Our target is an Ena/VASP-like protein from a deuterostome, a member of a family that regulates the growth of actin filaments. The sequence we use may cover just one domain of it.

Target sequence: IEQSICQARASVMVYDDASKKWVPIKPGQQGFSRINIYHNTANNTFRVVGVKLQDQQVVINYSIVKGLKYNQATPTFHQWRDARQVYGLNFASKEEATTFSNAMMFALNVLSSPDSGGNIFMKCEVNASYYSNSHL

The binder is a nanobody of 119 residues, numbered straight along its chain rather than by an antibody scheme.

Starting nanobody: QVQLQESGGGLVQAGGSLRLSCAASGITSNFPFSAWYRQTPGKQRERIAIIYGEEVKLYVDSVKGRFTISRDDAKNTMYLQMNSLIPEDTAVYYCNLIMMVNGKMRQFWGRGTQVTVSS

Predicted starting complex, target first:
């Protein structure tokens, strides 16, 4: 019942507070993954699944939660955080980043409560100073 | 500036059909998704249909099988085909457009169009 609503190539990264640098989400696993957002049409839930192109290993399987703040730090690097980690996607191209962010905005819109009269929408904020990726 | 204008509302007998249109102007880029909402007096505005691209369409249960959302990107126009109308469909219908403007997600609303379904 799951269907992909986008595909994009990106390196999946997490922010290491100790070094102040973005590092691969799986240690030692540099390179691009094919990132999908899957929609479960039975319950209207969404998840980000990334599969490493080189070895087909799943490097991220992230349930998109209501209220997630998705930051387009640059045209090709987007980020979000939860209580445990700050996640980053370093996209292969601007076009793929746009494709992914559009699907993410759609997912977050679907997850927002319609009983708020349409005034509650996911905020997609561009904040270049949130977690810098200039070392990449 | 982006402006949305709904049309096609009106009075219709139960069992009838209407096609709502929402023409968007002032658009400089494609928008990734759009939605139709409706509101009855004393209730919150309800999202009843949403479309992402041309093929991903979601509906609330109360309109599934009766309403069809669509879009025509060449005309920057969104549609809601409403069939088998019942009195409970009486509401003001609003179109909604969400797009990135200057790095921020902005939403835009039409002024609404009244649909009244008589028994």
């Amino acid at each position: 019942i799951e269907q992909s609503i986008c595909q994009a190539r990106a390196s999946v990264m997490v922010y290491d507070d100790a070094s102040k640098k973005w590092v691969p989400i799986k240690p030692g696993q540099q390179g691009f993954s094919r990132i999908n957002i899957y929609h479960n049409t039975a319950n209207n839930t969404f998840r980000v699944v990334g599969v490493k192109l080189q070895d087909q290993q799943v490097v991220i399987n992230y349930s998109i939660v209501k209220g997630l703040k998705y930051n387009q730090a640059t045209p090709t690097f987007h980020q979000w955080r939860d209580a445990r980690q700050v996640y980053g996607l370093n996209f292969a191209s601007k076009e793929e980043a746009t494709t992914f962010s559009n699907a993410m905005m759609f997912a977050l819109n679907v997850l927002s409560s319609p009983d708020s009269g349409g005034n509650i929408f996911m905020k997609c904020e561009v904040n270049a100073s949130y977690y810098s990726n200039s070392h990449l | 500036q982006v402006q949305l204008q709904e049309s096609g509302g009106g009075l219709v007998q139960a069992g009838g059909s209407l096609r709502l249109s929402c023409a968007a102007s002032g658009i400089t880029s494609n928008f990734p998704f759009s939605a139709w909402y409706r509101q009855t007096p004393g209730k919150q505005r309800e999202r009843i249909a949403i479309i992402y691209g041309e093929e991903v369409k979601l509906y609330v249960d109360s309109v599934k099988g009766r309403f069809t959302i669509s879009r025509d990107d060449a005309k920057n126009t969104m549609y809601l085909q409403m069939n088998s109308l019942i009195p409970e469909d009486t509401a003001v219908y609003y179109c909604n457009l969400i797009m990135m403007v200057n790095g921020k997600m902005r939403q835009f609303w039409g002024r609404g169009t009244q649909v009244t379904v008589s028994s």

The site centres on a helical stretch of the target, from Thr98 to Val110. Beside it lie strand residues such as Ile5 and His39, and after it comes a glycine-rich loop leading to Phe121. Every complex here is a computed model, so every binding outcome is a prediction rather than a measurement.

At the start, the nanobody's CDR1 sets Pro32 and Phe33 against the helix. CDR2 gathers Ile50, Tyr52 and Val56 around target Phe106, with Leu58 nearby, while CDR3 reaches toward target Met105 and Phe121. From the framework, Arg47 hydrogen-bonds to the end of the helix. We take one edit at a time, always made on the best design so far, which we call the current lead.

## Step 1: N96F

We begin with N96F, at the base of CDR3, and the design ranks far worse than the start. Binder Asn96 has no steady contact with the target, and with phenylalanine there the model cannot settle on a binding pose. No lost contact explains this. Perhaps the large ring crowds neighbouring binder residues that do face the target. The starting design remains the current lead.

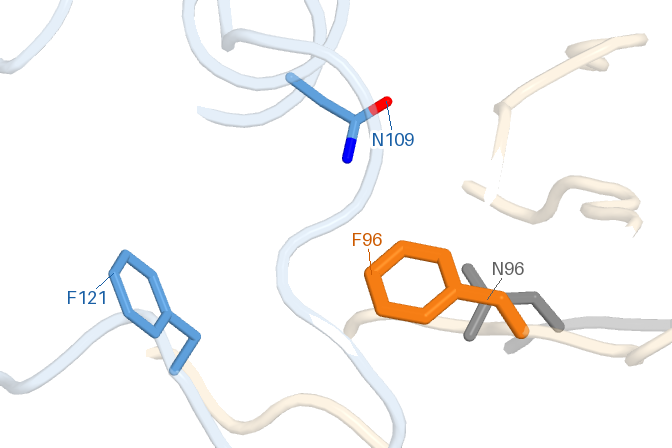
N96F near target Asn109 and Phe121, with the old side chain in gray, the new one in orange and the target's residues in blue. Dashes in these pictures mark polar contacts in a single prediction; the text goes by what most predictions agree on, which may be fewer bonds.

## Step 2: P32Q

Next comes P32Q, in CDR1, and computed binding drops sharply. The binder's proline rests against target Asn102, whereas the glutamine variant finds no reliable placement. You might expect glutamine to suit an asparagine, since their amides can hydrogen-bond. But proline also restrains the backbone, and that may be what holds this loop in shape. We keep the proline.

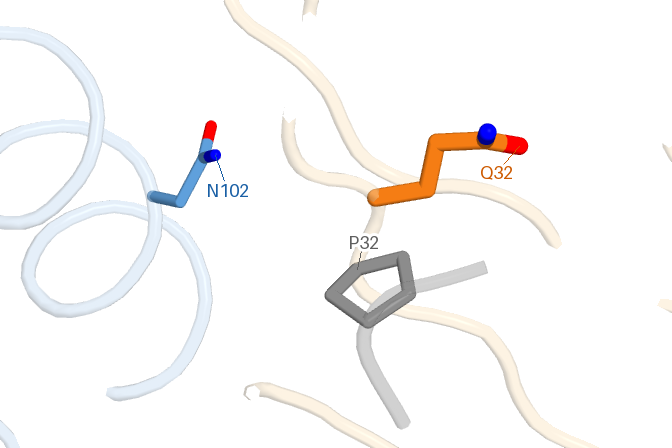
The P32Q edit beside target Asn102.

## Step 3: Q107H

With Q107H, in CDR3, the modelled interaction is essentially unchanged. Binder Gln107 lies against target Phe121 and hydrogen-bonds to the backbone of target Gly118. Histidine keeps the Phe121 contact and gives up the bond. So either that bond is worth little, as is common near solvent, or the ring makes up for it. With nothing gained, glutamine stays.

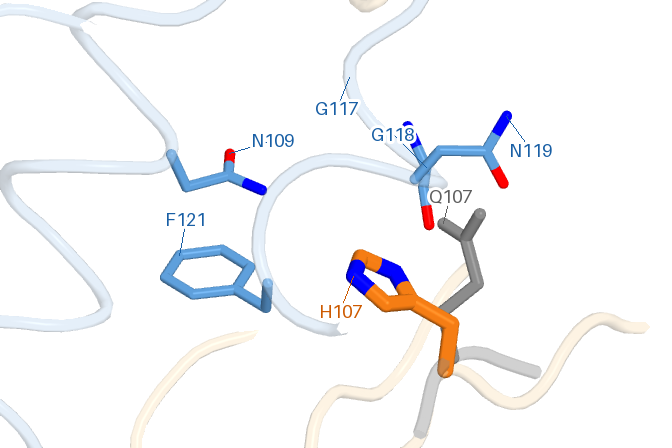
The Q107H edit with target Asn109, Gly117, Gly118, Asn119 and Phe121.

## Step 4: M105F

Still in CDR3, we make M105F, and the modelled interface improves greatly. Take care with the numbers, because both chains have a methionine at 105. The binder's methionine touches target Met105 and Phe121. Its replacement keeps target Met105 but trades steady contact with Phe121 for Ser101 and Asn102 on the helix. Elsewhere, binder Ile50 gains target Asn109, and binder Met100 gains target Thr98.

A plausible reading is that a flat, stiff ring covers this helical surface better than a flexible chain, helping the rest of the nanobody settle. The Phe105 design becomes the current lead.

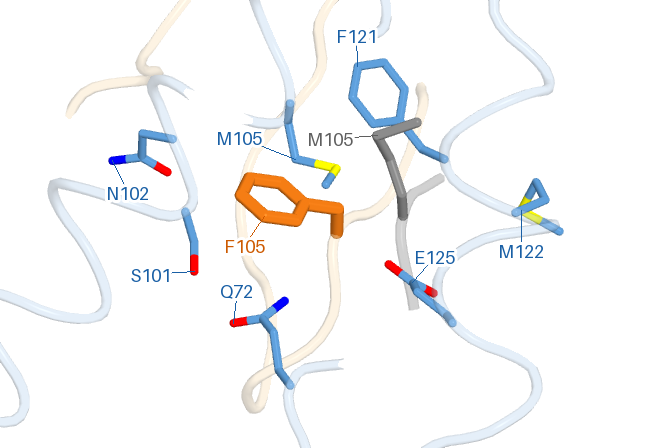
The M105F edit among target residues including Ser101, Asn102, Met105 and Phe121.

## Step 5: L58H

Now we move to CDR2 for L58H, which is expected to be a much weaker binder. In the current lead, Leu58 nestles against target His39, Asn44 and Val110, where the strands meet the end of the helix. With histidine, no dependable pose emerges. Some of those neighbours are polar, but the spot seems to suit a branched, nonpolar side chain better than a polar ring. Leucine is retained.

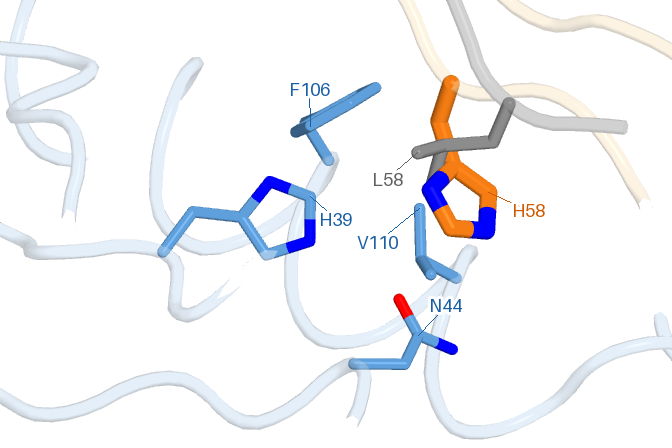
The L58H edit with target His39, Asn44, Phe106 and Val110.

## Step 6: F31Y

F31Y adds a hydroxyl to a CDR1 ring, and the design ranks about level with the current lead. Neither phenylalanine nor tyrosine makes steady contact with the target, so the hydroxyl presumably has no partner there. Farther off, binder Trp109 loses touch with target Gly117, at no apparent cost. We go on with Phe31.

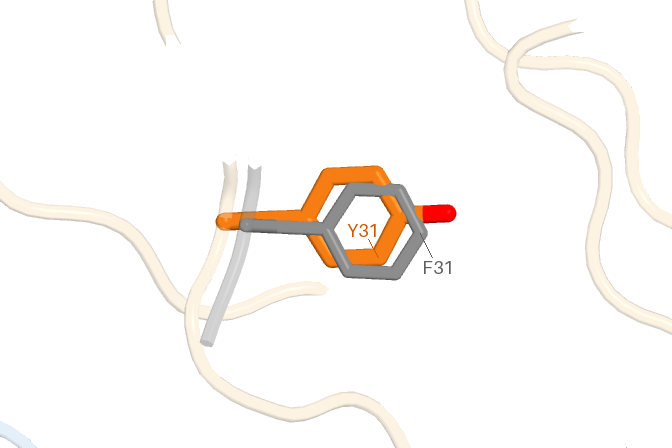
The F31Y edit, with no target residue close enough to be drawn.

## Step 7: L58N

At binder position 58 we now try L58N, and the modelled interaction gets far weaker. Leucine's contacts with target His39, Asn44 and Val110 give way to a complex the model cannot place with confidence. Asparagine has roughly leucine's shape, so this points to chemistry: an amide is costly to pull out of water and is a poor partner for valine. The edit is dropped.

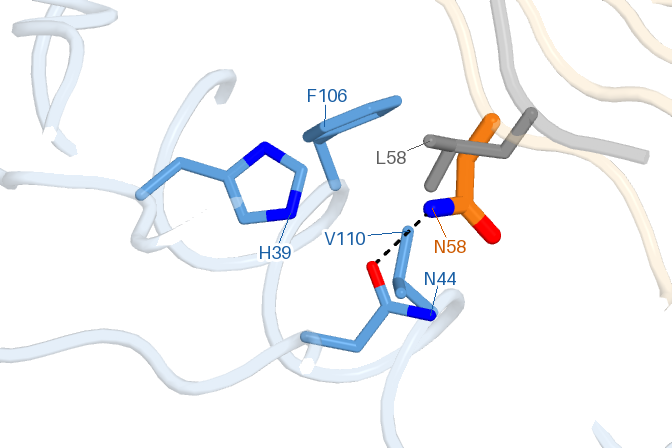
The L58N edit with target His39, Asn44, Phe106 and Val110.

## Step 8: L58A

What about a small nonpolar residue? With L58A, computed binding goes down a long way. Alanine still touches target Val110 but no longer reaches His39 or Asn44. Binder Val56 picks up target Ile5, yet Arg47 loses its hydrogen bond to the target's Val110 backbone. Binder Ile50 also comes away from Val110, and Met100 from target Thr98.

Taken with histidine and asparagine, this suggests that the position needs both nonpolar character and enough bulk to fill the space. Leu58 stays.

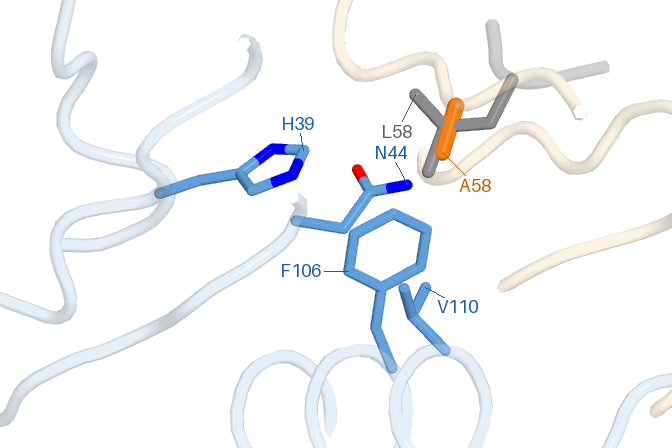
The L58A edit with target His39, Asn44, Phe106 and Val110.

## Step 9: F33M

In CDR1, we make F33M, and the modelled interface deteriorates badly. Methionine touches the same target residues as the phenylalanine, namely Met105, Phe106 and Asn109, so its own partners don't explain the loss. The differences lie elsewhere. Binder Tyr52 gains a hydrogen bond to the backbone of target Ala103, but the links from binder Arg47 and Ile50 to target Val110 go, as does the one from Met100 to Thr98.

The ring may serve as a firm support that sets how the nanobody sits on the helix. We keep Phe33.

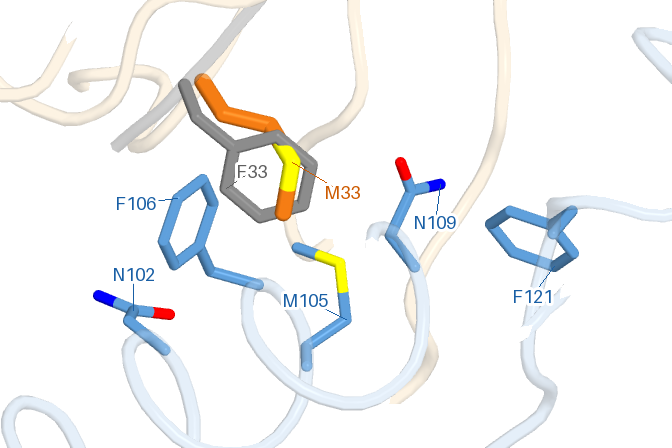
The F33M edit with target Asn102, Met105, Phe106, Asn109 and Phe121.

## Step 10: Y52D

The Y52D edit, in CDR2, ranks far below the current lead. Binder Tyr52 lies against target Ala103 and Phe106, and with aspartate the model has no convincing way to seat the nanobody. The likely problem is twofold: we remove a broad aromatic surface, and we put a negative charge beside nonpolar residues that cannot compensate for it. Tyrosine remains.

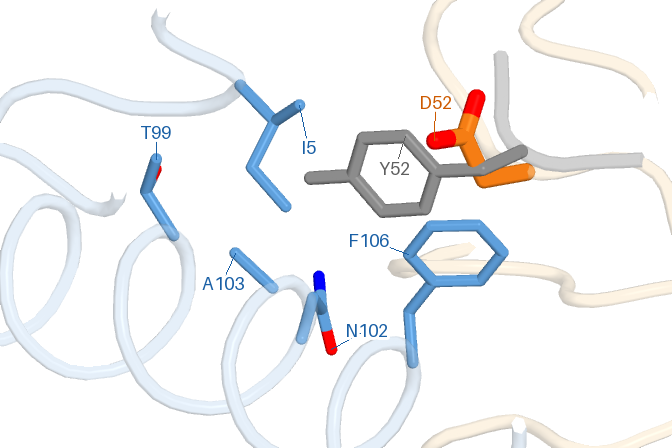
The Y52D edit, laid onto the earlier design's pose, with target Ile5, Thr99, Asn102, Ala103 and Phe106.

## Step 11: P32L

With P32L, in CDR1, we get a design predicted to bind much more weakly. Leucine touches target Asn102 just as proline does, and binder Tyr52 gains a hydrogen bond to the target's Ala103 backbone. However, binder Ile50 loses target Asn109 and Val110, and binder Met100 loses target Thr98.

So a nonpolar residue that reaches Asn102 is not sufficient. As with glutamine, the result fits the idea that proline's compact ring and restrained backbone position the loop. Pro32 is kept.

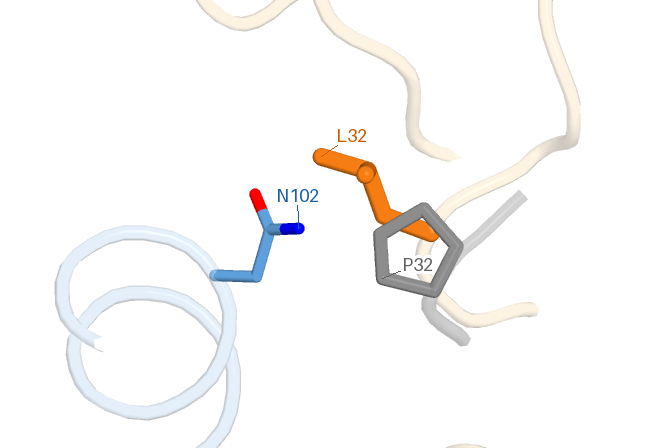
The P32L edit beside target Asn102.

## Step 12: L58P

We put proline into CDR2 with L58P, and the modelled interaction weakens severely. Where leucine meets target His39, Asn44 and Val110, the proline variant yields no trustworthy pose. Proline is nonpolar, but like alanine it lacks leucine's reach. It also has no backbone amide hydrogen, so it may distort this part of the nanobody. The current lead stands.

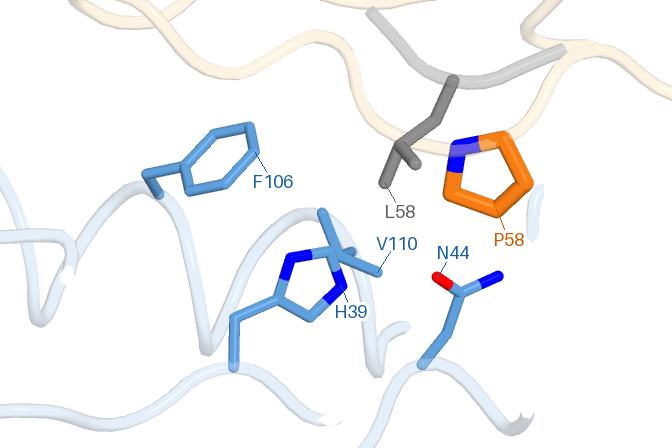
The L58P edit, laid onto the earlier design's pose, with target His39, Asn44, Phe106 and Val110.

## Step 13: F105G

F105G removes a CDR3 side chain altogether, and computed binding falls steeply. The phenylalanine covers target Ser101, Asn102 and Met105, while glycine only grazes target Met105, Phe121 and Cys124. The whole nanobody shifts. Binder Pro32 leaves target Asn102, binder Phe33 slides from target Met105 and Asn109 toward Asn102 and Ala103, and binder Tyr52 forms a hydrogen bond to target His39.

The ring appears to anchor the pose, though glycine's flexibility could also loosen the loop. We carry on with Phe105.

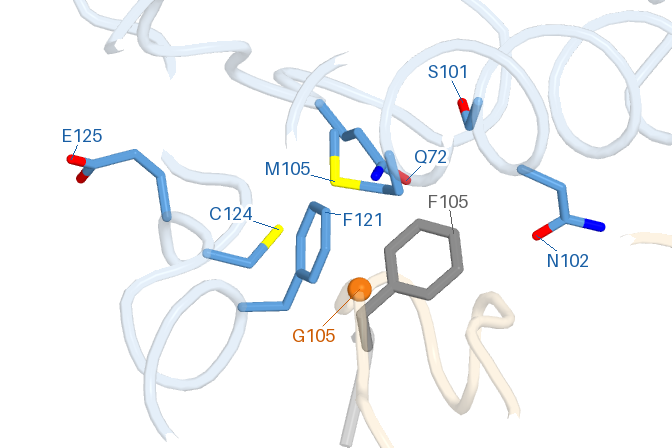
The F105G edit among target residues including Ser101, Asn102, Met105, Phe121 and Cys124.

## Step 14: P32E

Here is P32E, and the design ranks much worse. Proline's contact with target Asn102 is replaced by an unresolved binding pose. Glutamate brings a charge, but neutral glutamine and nonpolar leucine also fare poorly, so charge cannot be the general explanation. What they share is a longer side chain and the loss of proline's ring. The edit is set aside.

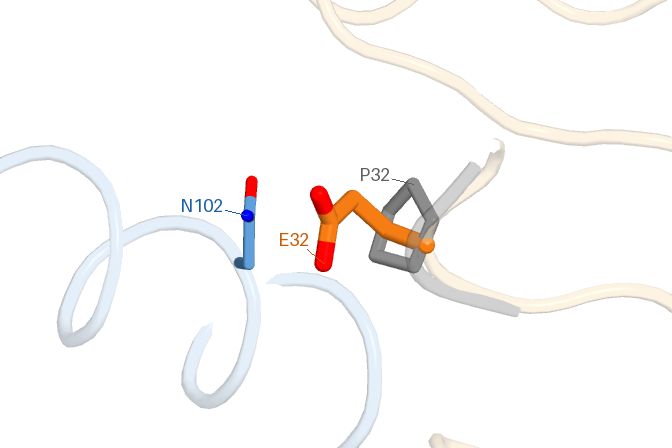
The P32E edit beside target Asn102.

## Step 15: F105R

With F105R, in CDR3, the modelled interaction gets weaker. Arginine keeps target Met105 but leaves Ser101 and Asn102, lying instead against target Phe121 and Met122. Binder Gln107 gains contact with Phe121, while binder Met100 loses target Thr98.

This resembles the arrangement with the original methionine. A long chain seems to preserve some packing, which may be why the penalty is smaller than for glycine, but of the residues tried only phenylalanine steadily covers Ser101 and Asn102. It stays in place.

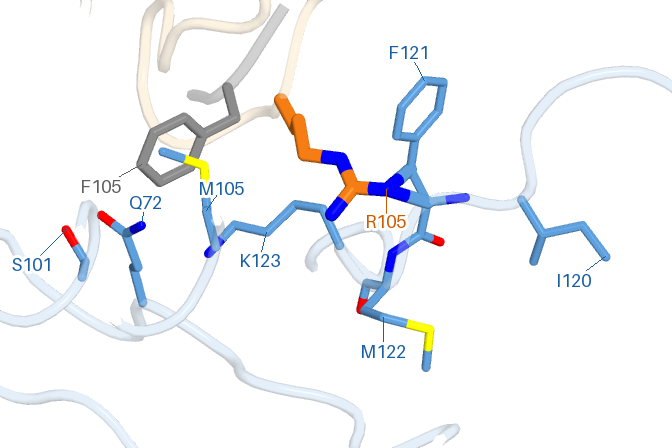
The F105R edit among target residues including Ser101, Met105, Phe121 and Met122.

## Step 16: V56I

We turn to V56I, in CDR2, and computed binding goes up. Valine touches target Phe106. Isoleucine, one carbon larger, keeps that contact and also reaches target Ile5. Elsewhere, binder Ile98 gains target Ile120 and binder Gln107 gains target Phe121, while binder Trp109 loses target Gly117.

The added carbon probably helps bridge the nonpolar surfaces of helix and strand, while preserving valine's branching next to the backbone. This design becomes the current lead.

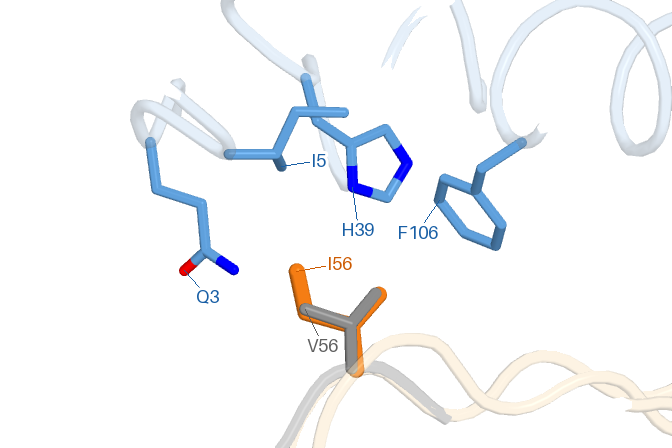
The V56I edit with target Gln3, Ile5, His39 and Phe106.

## What the target asks of a binder

The best design overall carries M105F and V56I. It ranks far better than the start, and its predicted interface is moderately confident.

Final nanobody: QVQLQESGGGLVQAGGSLRLSCAASGITSNFPFSAWYRQTPGKQRERIAIIYGEEIKLYVDSVKGRFTISRDDAKNTMYLQMNSLIPEDTAVYYCNLIMMVNGKFRQFWGRGTQVTVSS

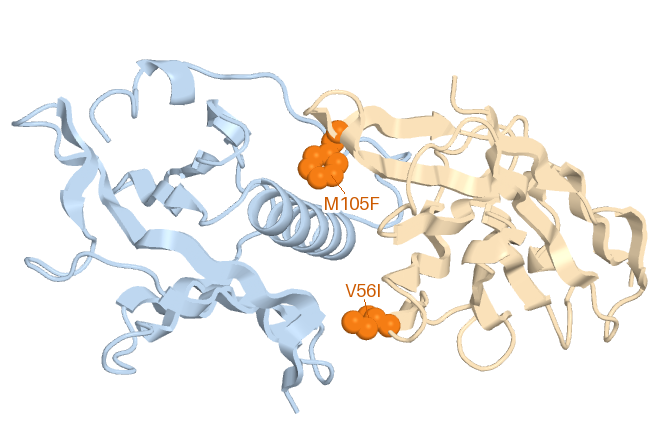
The whole final complex, with the target in pale blue, the binder in pale orange and the side chains that differ from the start as orange spheres.

The predictions favor close, largely nonpolar packing along the target's helix. On the binder, that means an aromatic ring at 105, over target Ser101, Asn102 and Met105, which in the final model also touches Phe121. It means another ring at 33, against target Met105, Phe106 and Asn109, with proline beside it at 32. In CDR2, the models favor tyrosine at 52 and isoleucine at 56, both spanning target Ile5 and Phe106, and leucine at 58 against His39 and Val110.

Binder Arg47 adds hydrogen bonds to target Asn109, Val110 and Ser112, and Ile50 packs along the helix, though neither is tested by an edit. Positions 31 and 107 each tolerate the one modest change tried.

The predictions argue against polar or shorter residues at 58, a short charged residue at 52, a flexible chain or glycine in place of the rings at 33 and 105, and replacing Pro32. They also discourage a bulky ring at 96, even though the asparagine there makes no steady contact. What they favor is keeping those supports intact and extending nonpolar contact where the target has surface left to cover.